# Mutating a minibinder against a virion structural protein

The target is a virion structural protein with this sequence: MGELSTFDLIGGRVSPSISRGASITLLQKEMLINATPHVITIISKQGVQQDSKKQFLAETVEVVREIPPSGVLPRVSMSNSPAGEIDGIAIESVVYGQIEGLPEYQDDVYYIVSGLVATAAAKIGRTDCLAPGGLVRDKNNPGVIIGCLFLQKP

The starting binder has this sequence: QPIPEKNYTKEELKVIASAAARETTKLLMELKGVGSISDITKQQVEDFFDQDQRKEVFRKNGISSPEDIATFFDFFMDELDRLFPGQ

The two are predicted to dock like this:
């Protein structure tokens, strides 16, 4: 049976001795669900360079973890709404829609999402959405993102 | 539908990249609900652009060659340096 896109969060603080404790029924295992359409590749900062433009670049990488997509795909829509007129010139507001497809909050469950979704979720009080951070580019083809150094809170 | 690749001068790429940096910064501030650029970081804007904005910005503007992409990011980061001095 293949592992679903779940992953124990490094440094979970609820029970730092959970893997070491005897009473597993009193401990909650943190789950990490890749809610993006891409494999999330966590790479070691070893061998990652930061150039004079402060971009993270690598020719070769040490992969710490690959987290496949789970099939959960939350999204945020954007729309324009009329907001009146000044001197015959229309004014429109950009309106961000609700987050669609984000499962209900559960203790000790975290979702890897896009930065847009993570930010929108935090705005409505969700604390369980993380985005890839420290994106690393291929040194020989800088348009290609080859992984991320960490997961970040919005 | 794909947008045809364009041959850009450096000056054209500078305009596009600088605007993208300012708009990405503005969008991130709006999404976070903050009113001051001091409430976000250059790294957050760069990561947000790479994760959420880059593909559409490049598609919409026809930026695809490795040389144009590299030039774009040079100017994009220059503008972020101006917006986030000392970072």
């Amino acid at each position: 049976m293949g592992e679903l896109s779940t992953f124990d969060l490094i440094g979970g603080r609820v029970s730092p001795s959970i893997s070491r404790g005897a009473s597993i029924t009193l401990l909650q295992k943190e789950m990490l669900i890749n809610a993006t359409p891409h494999v999330i590749t966590i790479i070691s900062k070893q061998g990652v360079q930061q150039d004079s433009k402060k971009q993270f670049l690598a020719e070769t990488v040490e992969v710490v973890r690959e987290i496949p997509p789970s099939g959960v795909l939350p999204r945020v829509s954007m729309s324009n709404s009329p907001a009146g007129e000044i001197d015959g010139i229309a004014i429109e507001s950009v309106v961000y829609g609700q987050i669609e497809g984000l499962p209900e909050y559960q203790d000790d469950v975290y979702y890897i999402v896009s930065g847009l979704v993570a930010t929108a979720a935090a705005k409505i009080g969700r604390t369980d959405c993380l985005a890839p951070g420290g994106l690393v580019r291929d040194k020989n083809n800088p348009g290609v993102i080859i992984g991320c150094l960490f997961l970040q809170k919005p | 539908q794909p947008i045809p690749e364009k041959n850009y001068t450096k000056e054209e790429l500078k305009v596009i990249a600088s605007a993208a940096a300012r708009e990405t910064t503005k969008l991130l501030m709006e999404l976070k609900g903050v009113g001051s650029i001091s409430d976000i970081t250059k790294q957050q804007v760069e990561d947000f652009f790479d994760q959420d904005q880059r593909k559409e910005v490049f598609r919409k503007n026809g930026i695809s060659s490795p040389e144009d992409i590299a030039t774009f990011f040079d100017f994009f980061m220059d503008e972020l340096d101006r917006l986030f001095p000392g970072q």

All structures and binding outcomes here come from computation, and none has been measured.

Round 1. The starting design, our first reference, receives K32F, D47T and F73Q. The binder's Lys32 rests against target Thr119 and its Phe73 against target Arg137, while its Asp47 touches target Gly133 and hydrogen-bonds to the backbone of Gly134. The predicted call for this trio is that binding is down. The variant cannot be placed reliably on the target. Threonine may be a poorer backbone partner than aspartate, but any of the mutations could be responsible.

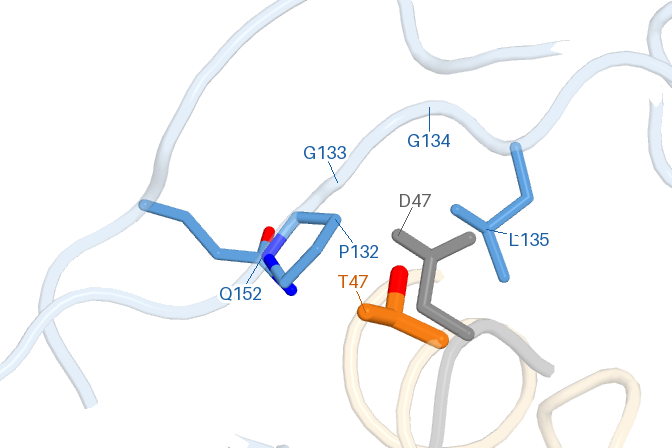
D47T is overlaid on the earlier pose near target Gly133, Gly134 and Gln152, with the old side chain gray, the new one orange and target residues blue. In every panel, a dashed line is a polar contact in that particular model; the text follows the consensus of the predictions, so the two can differ.

Round 2. L27W and F48Q change the binder's Leu27, which lies against target Tyr96, and its Phe48, which covers target Gly115 and Leu116. Against the reference, the pair is predicted to lose on binding. No dependable bound arrangement emerges. Tryptophan may be too bulky for leucine's place, or polar glutamine may make a poor cover for a nonpolar patch.

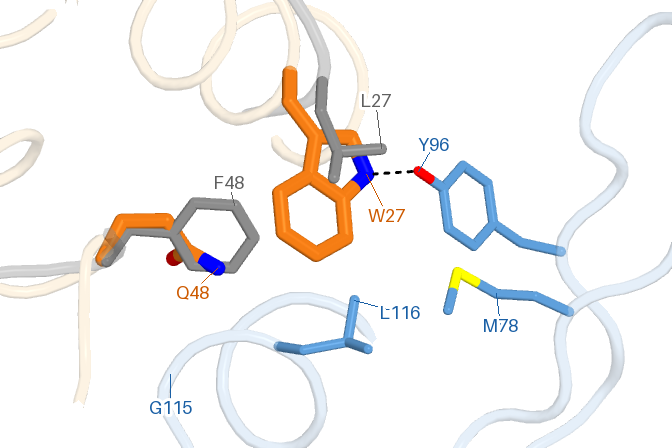
L27W and F48Q are shown with target Met78, Tyr96, Gly115 and Leu116.

Round 3. D47T and D52T replace two binder aspartates. Asp47 bonds to the backbone of target Gly134, while Asp52, in helix 3, hydrogen-bonds to target Ser114 and the backbone of Gly115 and Leu116. With these mutations, the computed affinity falls. The new contacts are uncertain. Carboxylates are good acceptors for backbone NH groups, and neutral, branched threonine probably cannot reproduce that geometry.

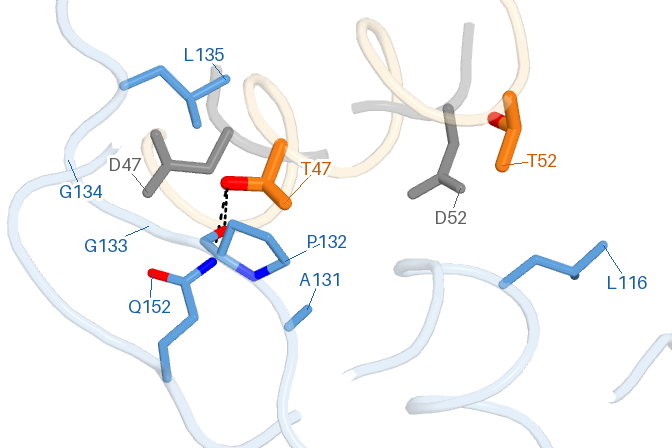
D47T and D52T appear with target Leu116, Gly133, Gly134 and Gln152.

Round 4. K14R, Q51H and M77Y come together. The binder's Lys14 has no lasting partner on the target, its Gln51 sits against target Ser114 and Pro132, and its Met77 meets target Lys53 and Gln55. Our calculations indicate that the combination disfavors complex formation. The model does not settle on a placement, so contacts cannot tell us which mutation matters.

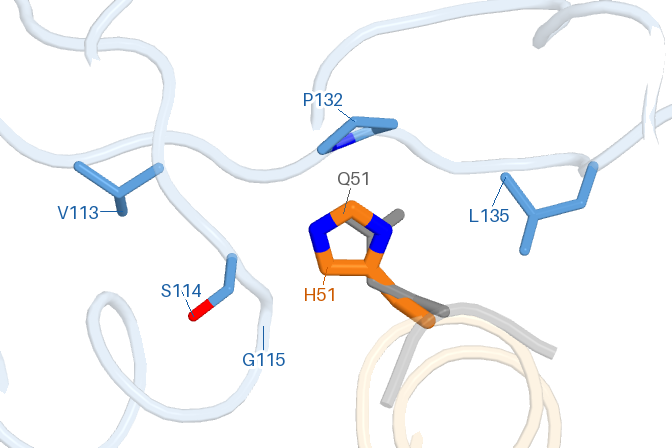
Q51H is shown with target Ser114, Gly115 and Pro132.

Round 5. E46Y and D52Y exchange acids for aromatic rings. The binder's Glu46 only grazes target Lys54, Gln55 and Arg137, whereas its Asp52 bonds to the target stretch from Ser114 to Leu116. If these mutations were made, binding would be expected to suffer. The variant's position is unresolved. Losing Asp52's hydrogen bonds is a plausible cause, as in round 3, though the added bulk could also interfere.

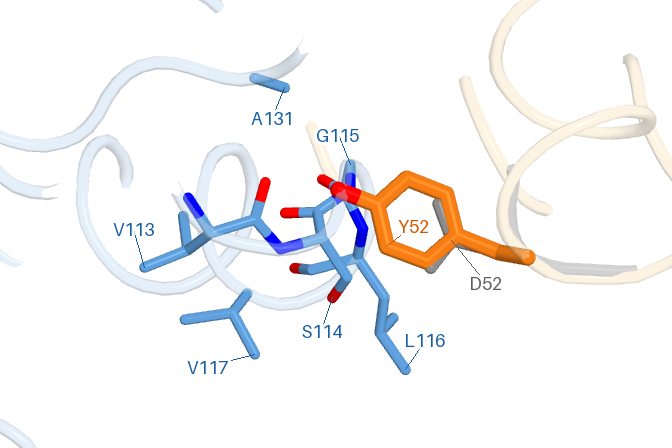
D52Y is laid onto the earlier pose beside target Ser114, Gly115 and Leu116.

Round 6. The mutations are S38G, Q51F and I69V. In the binder, loop residue Ser38 makes no regular target contact, Gln51 touches target Ser114 and Pro132, and Ile69 brushes target Gly143. The model's call is that binding is down. It offers no trustworthy complex to inspect. Both rings tried at binder position 51 have accompanied losses, which may indicate limited room, although neither is tested alone.

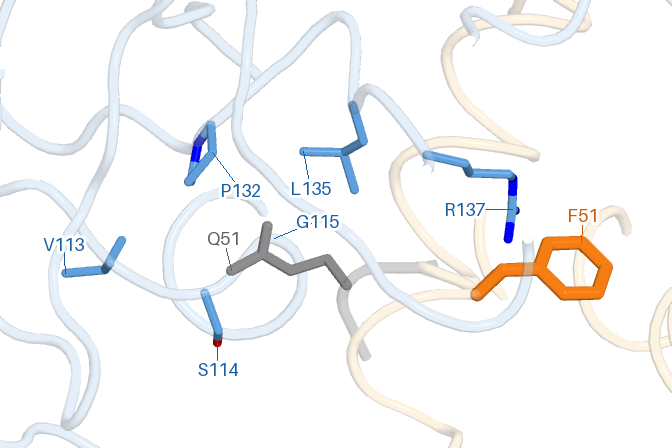
Q51F is overlaid on the earlier pose with target Ser114, Pro132 and Leu135.

Round 7. R54Q and P66E alter helices 3 and 4. The binder's Arg54 hydrogen-bonds to the backbone of target Gly143 and lies close to target Arg137, another positive charge. Its Pro66 has no persistent target contact. Against the reference, the pair wins on predicted binding by a large margin and becomes the new reference. Gln54 keeps the backbone bond and adds one to target Arg137, while Glu66 just reaches target Asn141. The binder's Phe49 backbone also bonds to Arg137, and its Asp50 trades a salt bridge with that arginine for a bond to the backbone of target Gly115. Turning repulsion into hydrogen bonding is the likeliest explanation, although P66E may contribute.

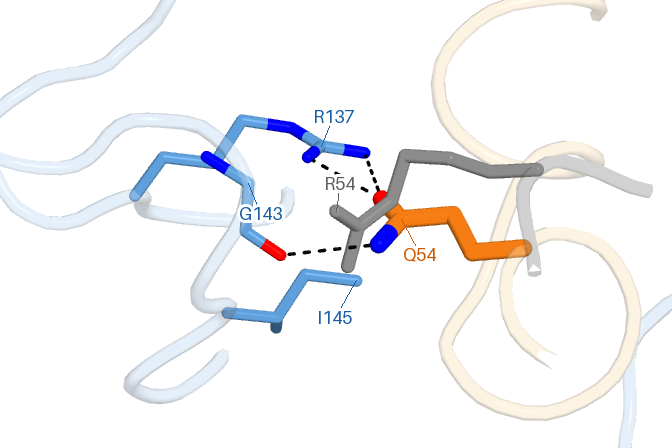
R54Q is shown with target Arg137, Gly143 and Ile145.

Round 8. Q51L and Q54L make two binder glutamines nonpolar. Gln51 now rests against target His38 and Ile145, and Gln54 bonds to target Arg137 and Gly143. With the leucines, modelled affinity falls sharply. Leu51 still contacts target Ile145, but Leu54 only skims it, and the binder's Asp47 loses its hold on target Gly133 and Gly134. A leucine side chain cannot hydrogen-bond, which probably accounts for part of the loss.

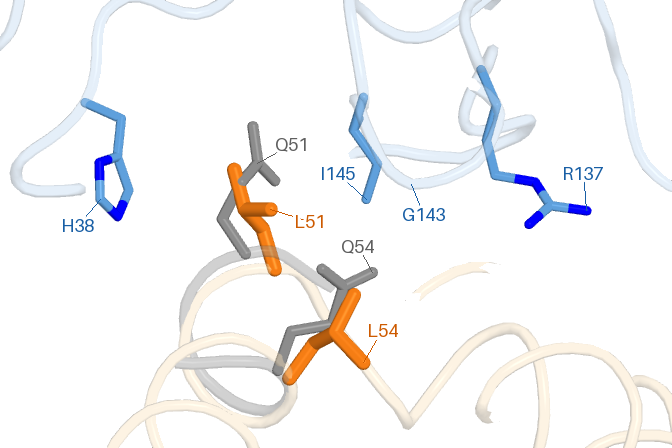
Q51L and Q54L appear with target His38, Arg137, Gly143 and Ile145.

Round 9. Next are Q43W, D50I and Q54E. The binder's Gln43 lightly touches target Phe56 and Gly134, its Asp50 bonds to target Gly115, and its Gln54 bridges target Arg137 and Gly143. Our calculations indicate that this set strongly disfavors complex formation. No reliable placement is found. Glutamate might seem a natural partner for arginine, but it lacks glutamine's amide NH2 and so could not donate a bond to a backbone carbonyl. The other mutations may be equally costly.

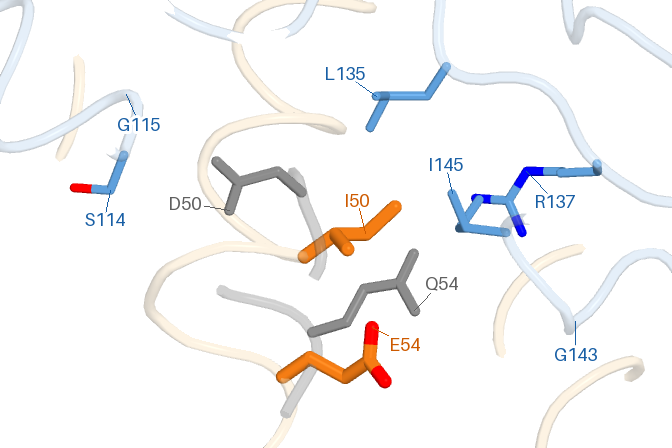
D50I and Q54E are shown with target Gly115, Arg137 and Gly143.

Round 10. This round combines D39E, D47N and M77D. The binder's Asp39 has no stable target partner, and its Met77 lies against target Lys53 and Gln55. Its Asp47 now hydrogen-bonds to target Gln152 and the backbone of Gly134 and Leu135. If these mutations were made, predicted binding would be severely compromised. The bound geometry is unclear. Asparagine keeps aspartate's size but loses the charge and swaps an acceptor for a donor, which could undo the network at position 47.

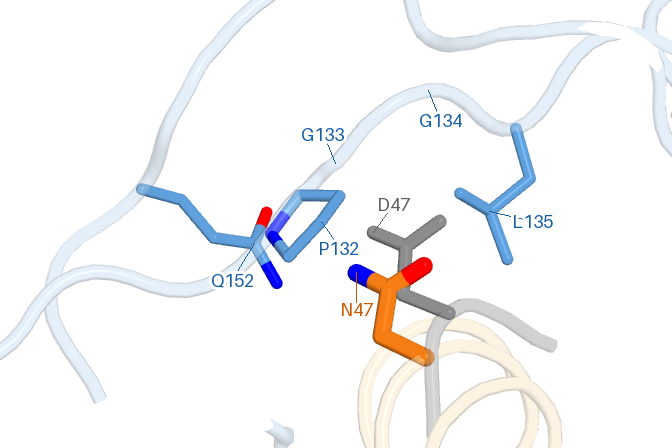
D47N is shown with target Gly133, Gly134, Leu135 and Gln152.

Round 11. D47E, D52I and M77L affect the binder's Asp47, with the network just described, its Asp52, now bonded to target His38, and its Met77, beside target Lys53 and Gln55. The computed call is that binding is far down. New contacts cannot be assigned with confidence. Glutamate preserves the charge but adds a carbon, so reach may matter at position 47, although the loss of Asp52 is a competing explanation.

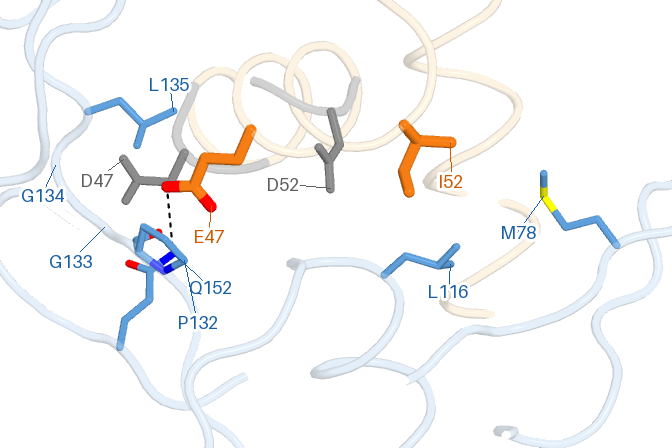
D47E and D52I appear with target Leu116, Gly134, Leu135 and Gln152.

Round 12. K32Y and F48M replace the binder's Lys32, now in glancing contact with target Thr119 and Pro154, and its Phe48, over target Gly115 and Leu116. Against the reference, the pair is expected to lose heavily on binding. The model finds no convincing fit. Glycine leaves its backbone accessible to a flat ring, and flexible methionine, like glutamine in round 2, may cover it poorly. An effect of K32Y cannot be excluded.

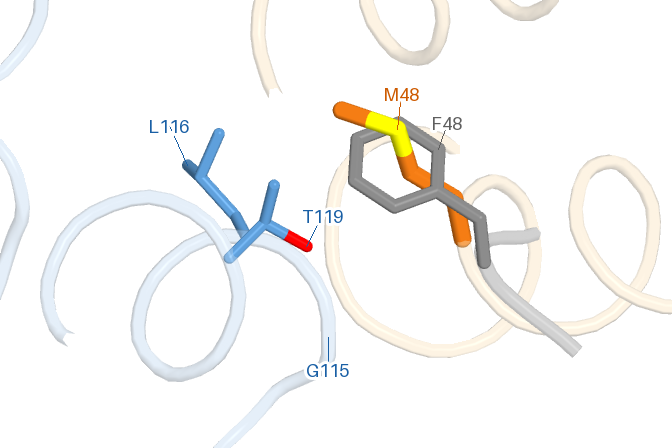
F48M is laid onto the earlier pose with target Gly115, Leu116 and Thr119.

Round 13. Q51L is paired with F73L. The binder's Gln51 touches target His38 and Ile145, and its Phe73 nestles among target Gln55, Arg137 and Pro142. With these mutations, predicted affinity falls. The binder shifts, neither leucine holds a target contact, and its Asp47 separates from target Gly133 and Gly134. New bonds to target Ser114 and Leu116 apparently do not compensate, so the ring may help seat the binder. Round 8 shares Q51L and loses more, hinting that Q54L matters there.

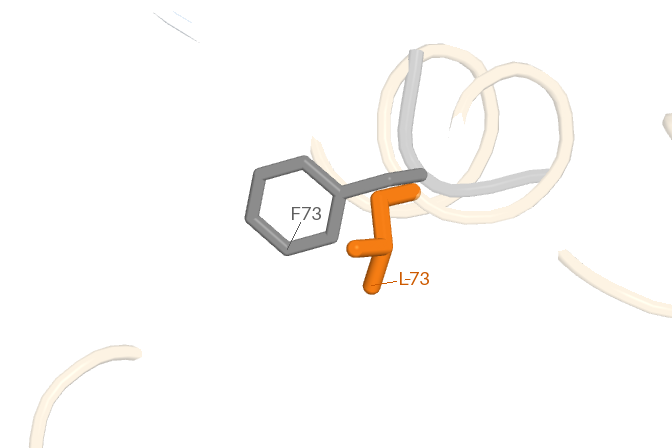
F73L is shown with the old binder laid onto the new pose.

Round 14. The mutations are L27F, E46D and D50V. In the binder, Leu27 meets target Tyr96, Glu46 grazes target Lys53, Lys54 and Leu135, and Asp50 bonds to the backbone of target Gly115. Our calculations indicate that complex formation is strongly disfavored. Phe27 merely brushes target Leu116, Asp46 forms a salt bridge with target Arg137, and Val50 lies against target Leu135 and Ile145. The bonds from binder Asp47 to target Gln152 and from binder Phe49 to target Arg137 disappear. The lost contacts seem to outweigh the gains, salt bridge included.

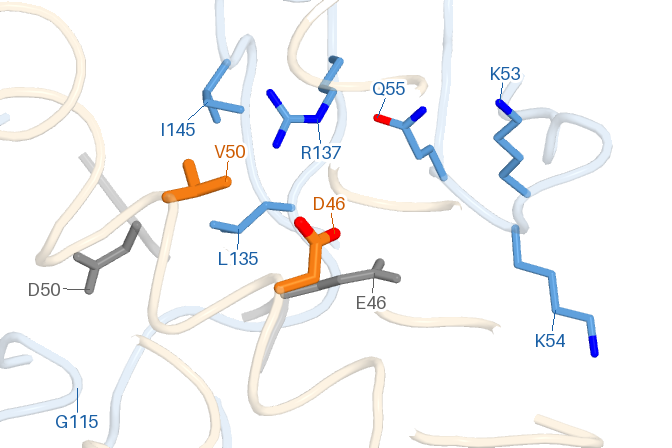
D50V and E46D appear with target Gly115, Leu135, Arg137 and Ile145.

Round 15. K14R, V15A and M77Y are applied. The binder's Lys14 and Val15, in helix 1, make no sustained target contact, while its Met77 rests against target Lys53 and Gln55. If these mutations were made, binding would be expected to improve, and all three enter the reference. Arg14 and Ala15 stay out of the interface, while Tyr77 keeps methionine's partners and adds a hydrogen bond to target Gln55. That bond may help, but so may indirect effects from helix 1. Since K14R and M77Y also feature in round 4, suspicion there moves toward Q51H, though the background differs.

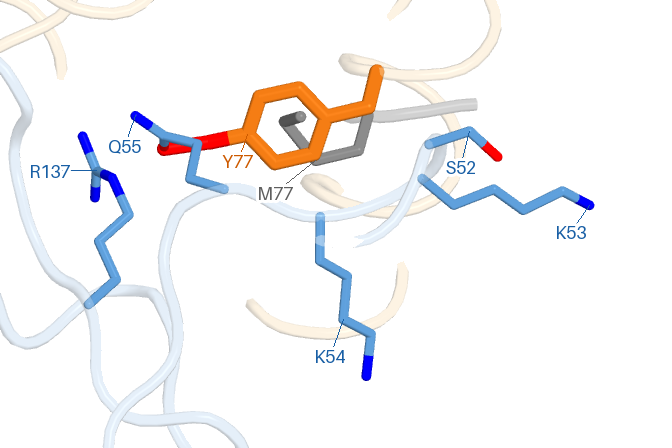
M77Y is shown with target Lys53, Lys54 and Gln55.

Round 16. Q51H, E56I and D68K change the binder's Gln51, which contacts target His38, and its Glu56 and Asp68, which lack regular target partners. The predicted call is that binding is sharply down. The complex is too uncertain to read. A ring at position 51 again accompanies a loss, but the other mutations also make the binder less negative, which may suit this lysine- and arginine-bearing site poorly.

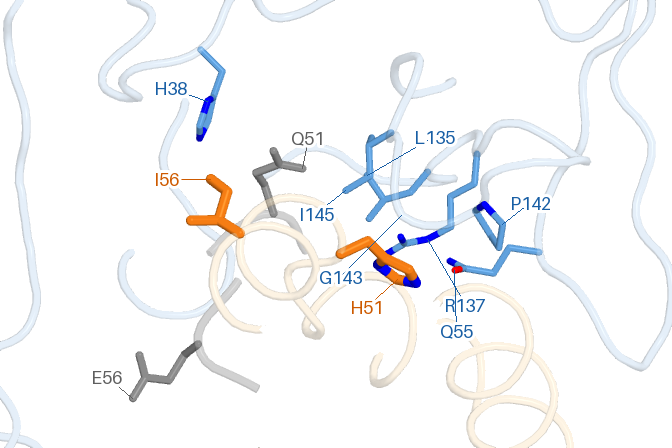
Q51H and E56I are overlaid on the earlier pose with target His38, Arg137 and Ile145.

Round 17. A17G and Y77D alter the binder's Ala17, outside the interface, and its Tyr77, which lies against target Lys53 and bonds to target Gln55. Against the reference, the pair is predicted roughly to tie on binding, and it is not kept. Asp77 retains contact with Lys53 alone, and the binder's Asp78 loses its salt bridge to that lysine. The tyrosine's hydrogen bond therefore looks dispensable, or perhaps a negative charge near the lysine makes up for it.

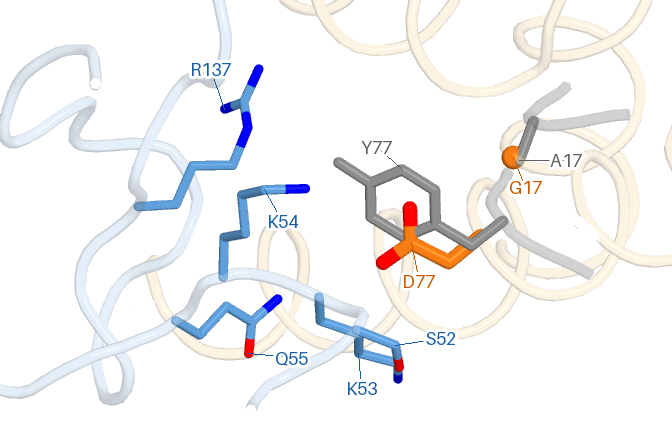
Y77D and A17G are shown with target Lys53, Lys54 and Gln55.

Round 18. S18K and T24Q accompany Y77D. The binder's Ser18 and Thr24 have no consistent target contacts, and its Tyr77 engages target Lys53 and Gln55. With these mutations, computed affinity stays about where it was, and the reference is unchanged. Lys18 and Gln24 find no target partners, and Asp77 only skims the tyrosine's former neighbors. This again suggests a tolerant position 77 and points toward D47N as the main cost in round 10.

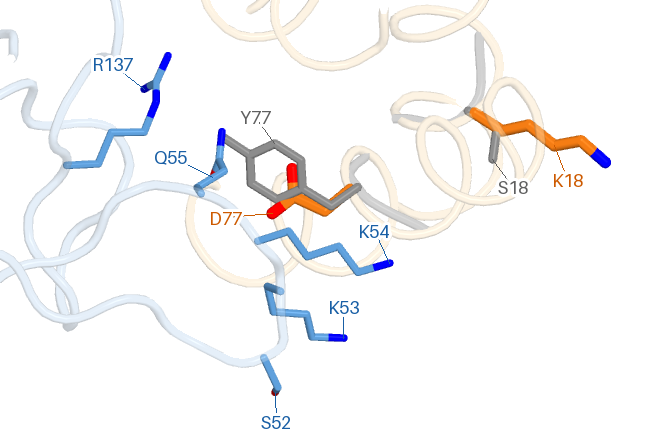
Y77D and S18K appear with target Lys53, Gln55 and Arg137.

The best design overall comes from round 15 and carries K14R, V15A, R54Q, P66E and M77Y. It is predicted to bind far better than the start, with a confidently modelled interface.

Its sequence is: QPIPEKNYTKEELRAIASAAARETTKLLMELKGVGSISDITKQQVEDFFDQDQQKEVFRKNGISSEEDIATFFDFFYDELDRLFPGQ

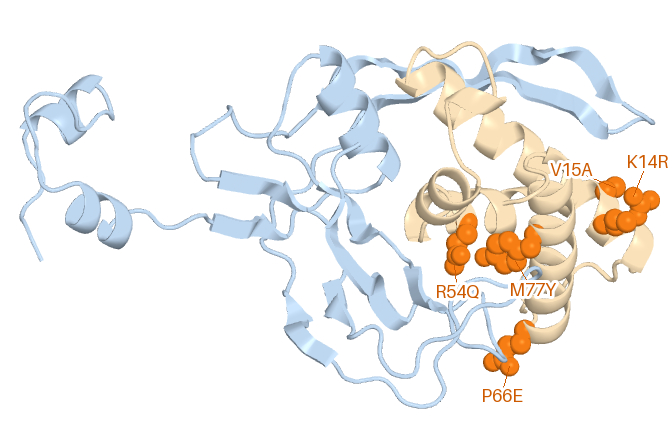
The whole final complex shows the target in pale blue and the binder in pale orange, with side chains that differ from the start as orange spheres.

The predictions favor a binder that meets this target's backbone with well-matched polar groups, although mutations always come in combination, so each preference is an inference. Aspartate suits binder position 47, facing target Gly134, Leu135 and Gln152, and position 50, facing target Gly115. Glutamine suits position 54, where it links target Arg137 and Gly143 without charge repulsion. The binder's Gln51 and Asp52 are also worth keeping, since every variant replacing either fares worse.

Around this polar center, the models favor binder Leu27 against target Tyr96, Leu31 against target Leu116 and Thr119, Phe48 over target Gly115 and Leu116, and Phe73 against target Arg137 and Pro142. In the final complex, binder Glu66 bonds to target Asn141 and binder Asp78 pairs with target Lys53, while position 77 appears to accept tyrosine or aspartate. The predictions argue against a positive charge beside target Arg137, rings at binder position 51, nonpolar replacements for the central hydrogen-bonding residues, loss of the rings at 48 and 73, and even conservative changes to the binder's Asp47.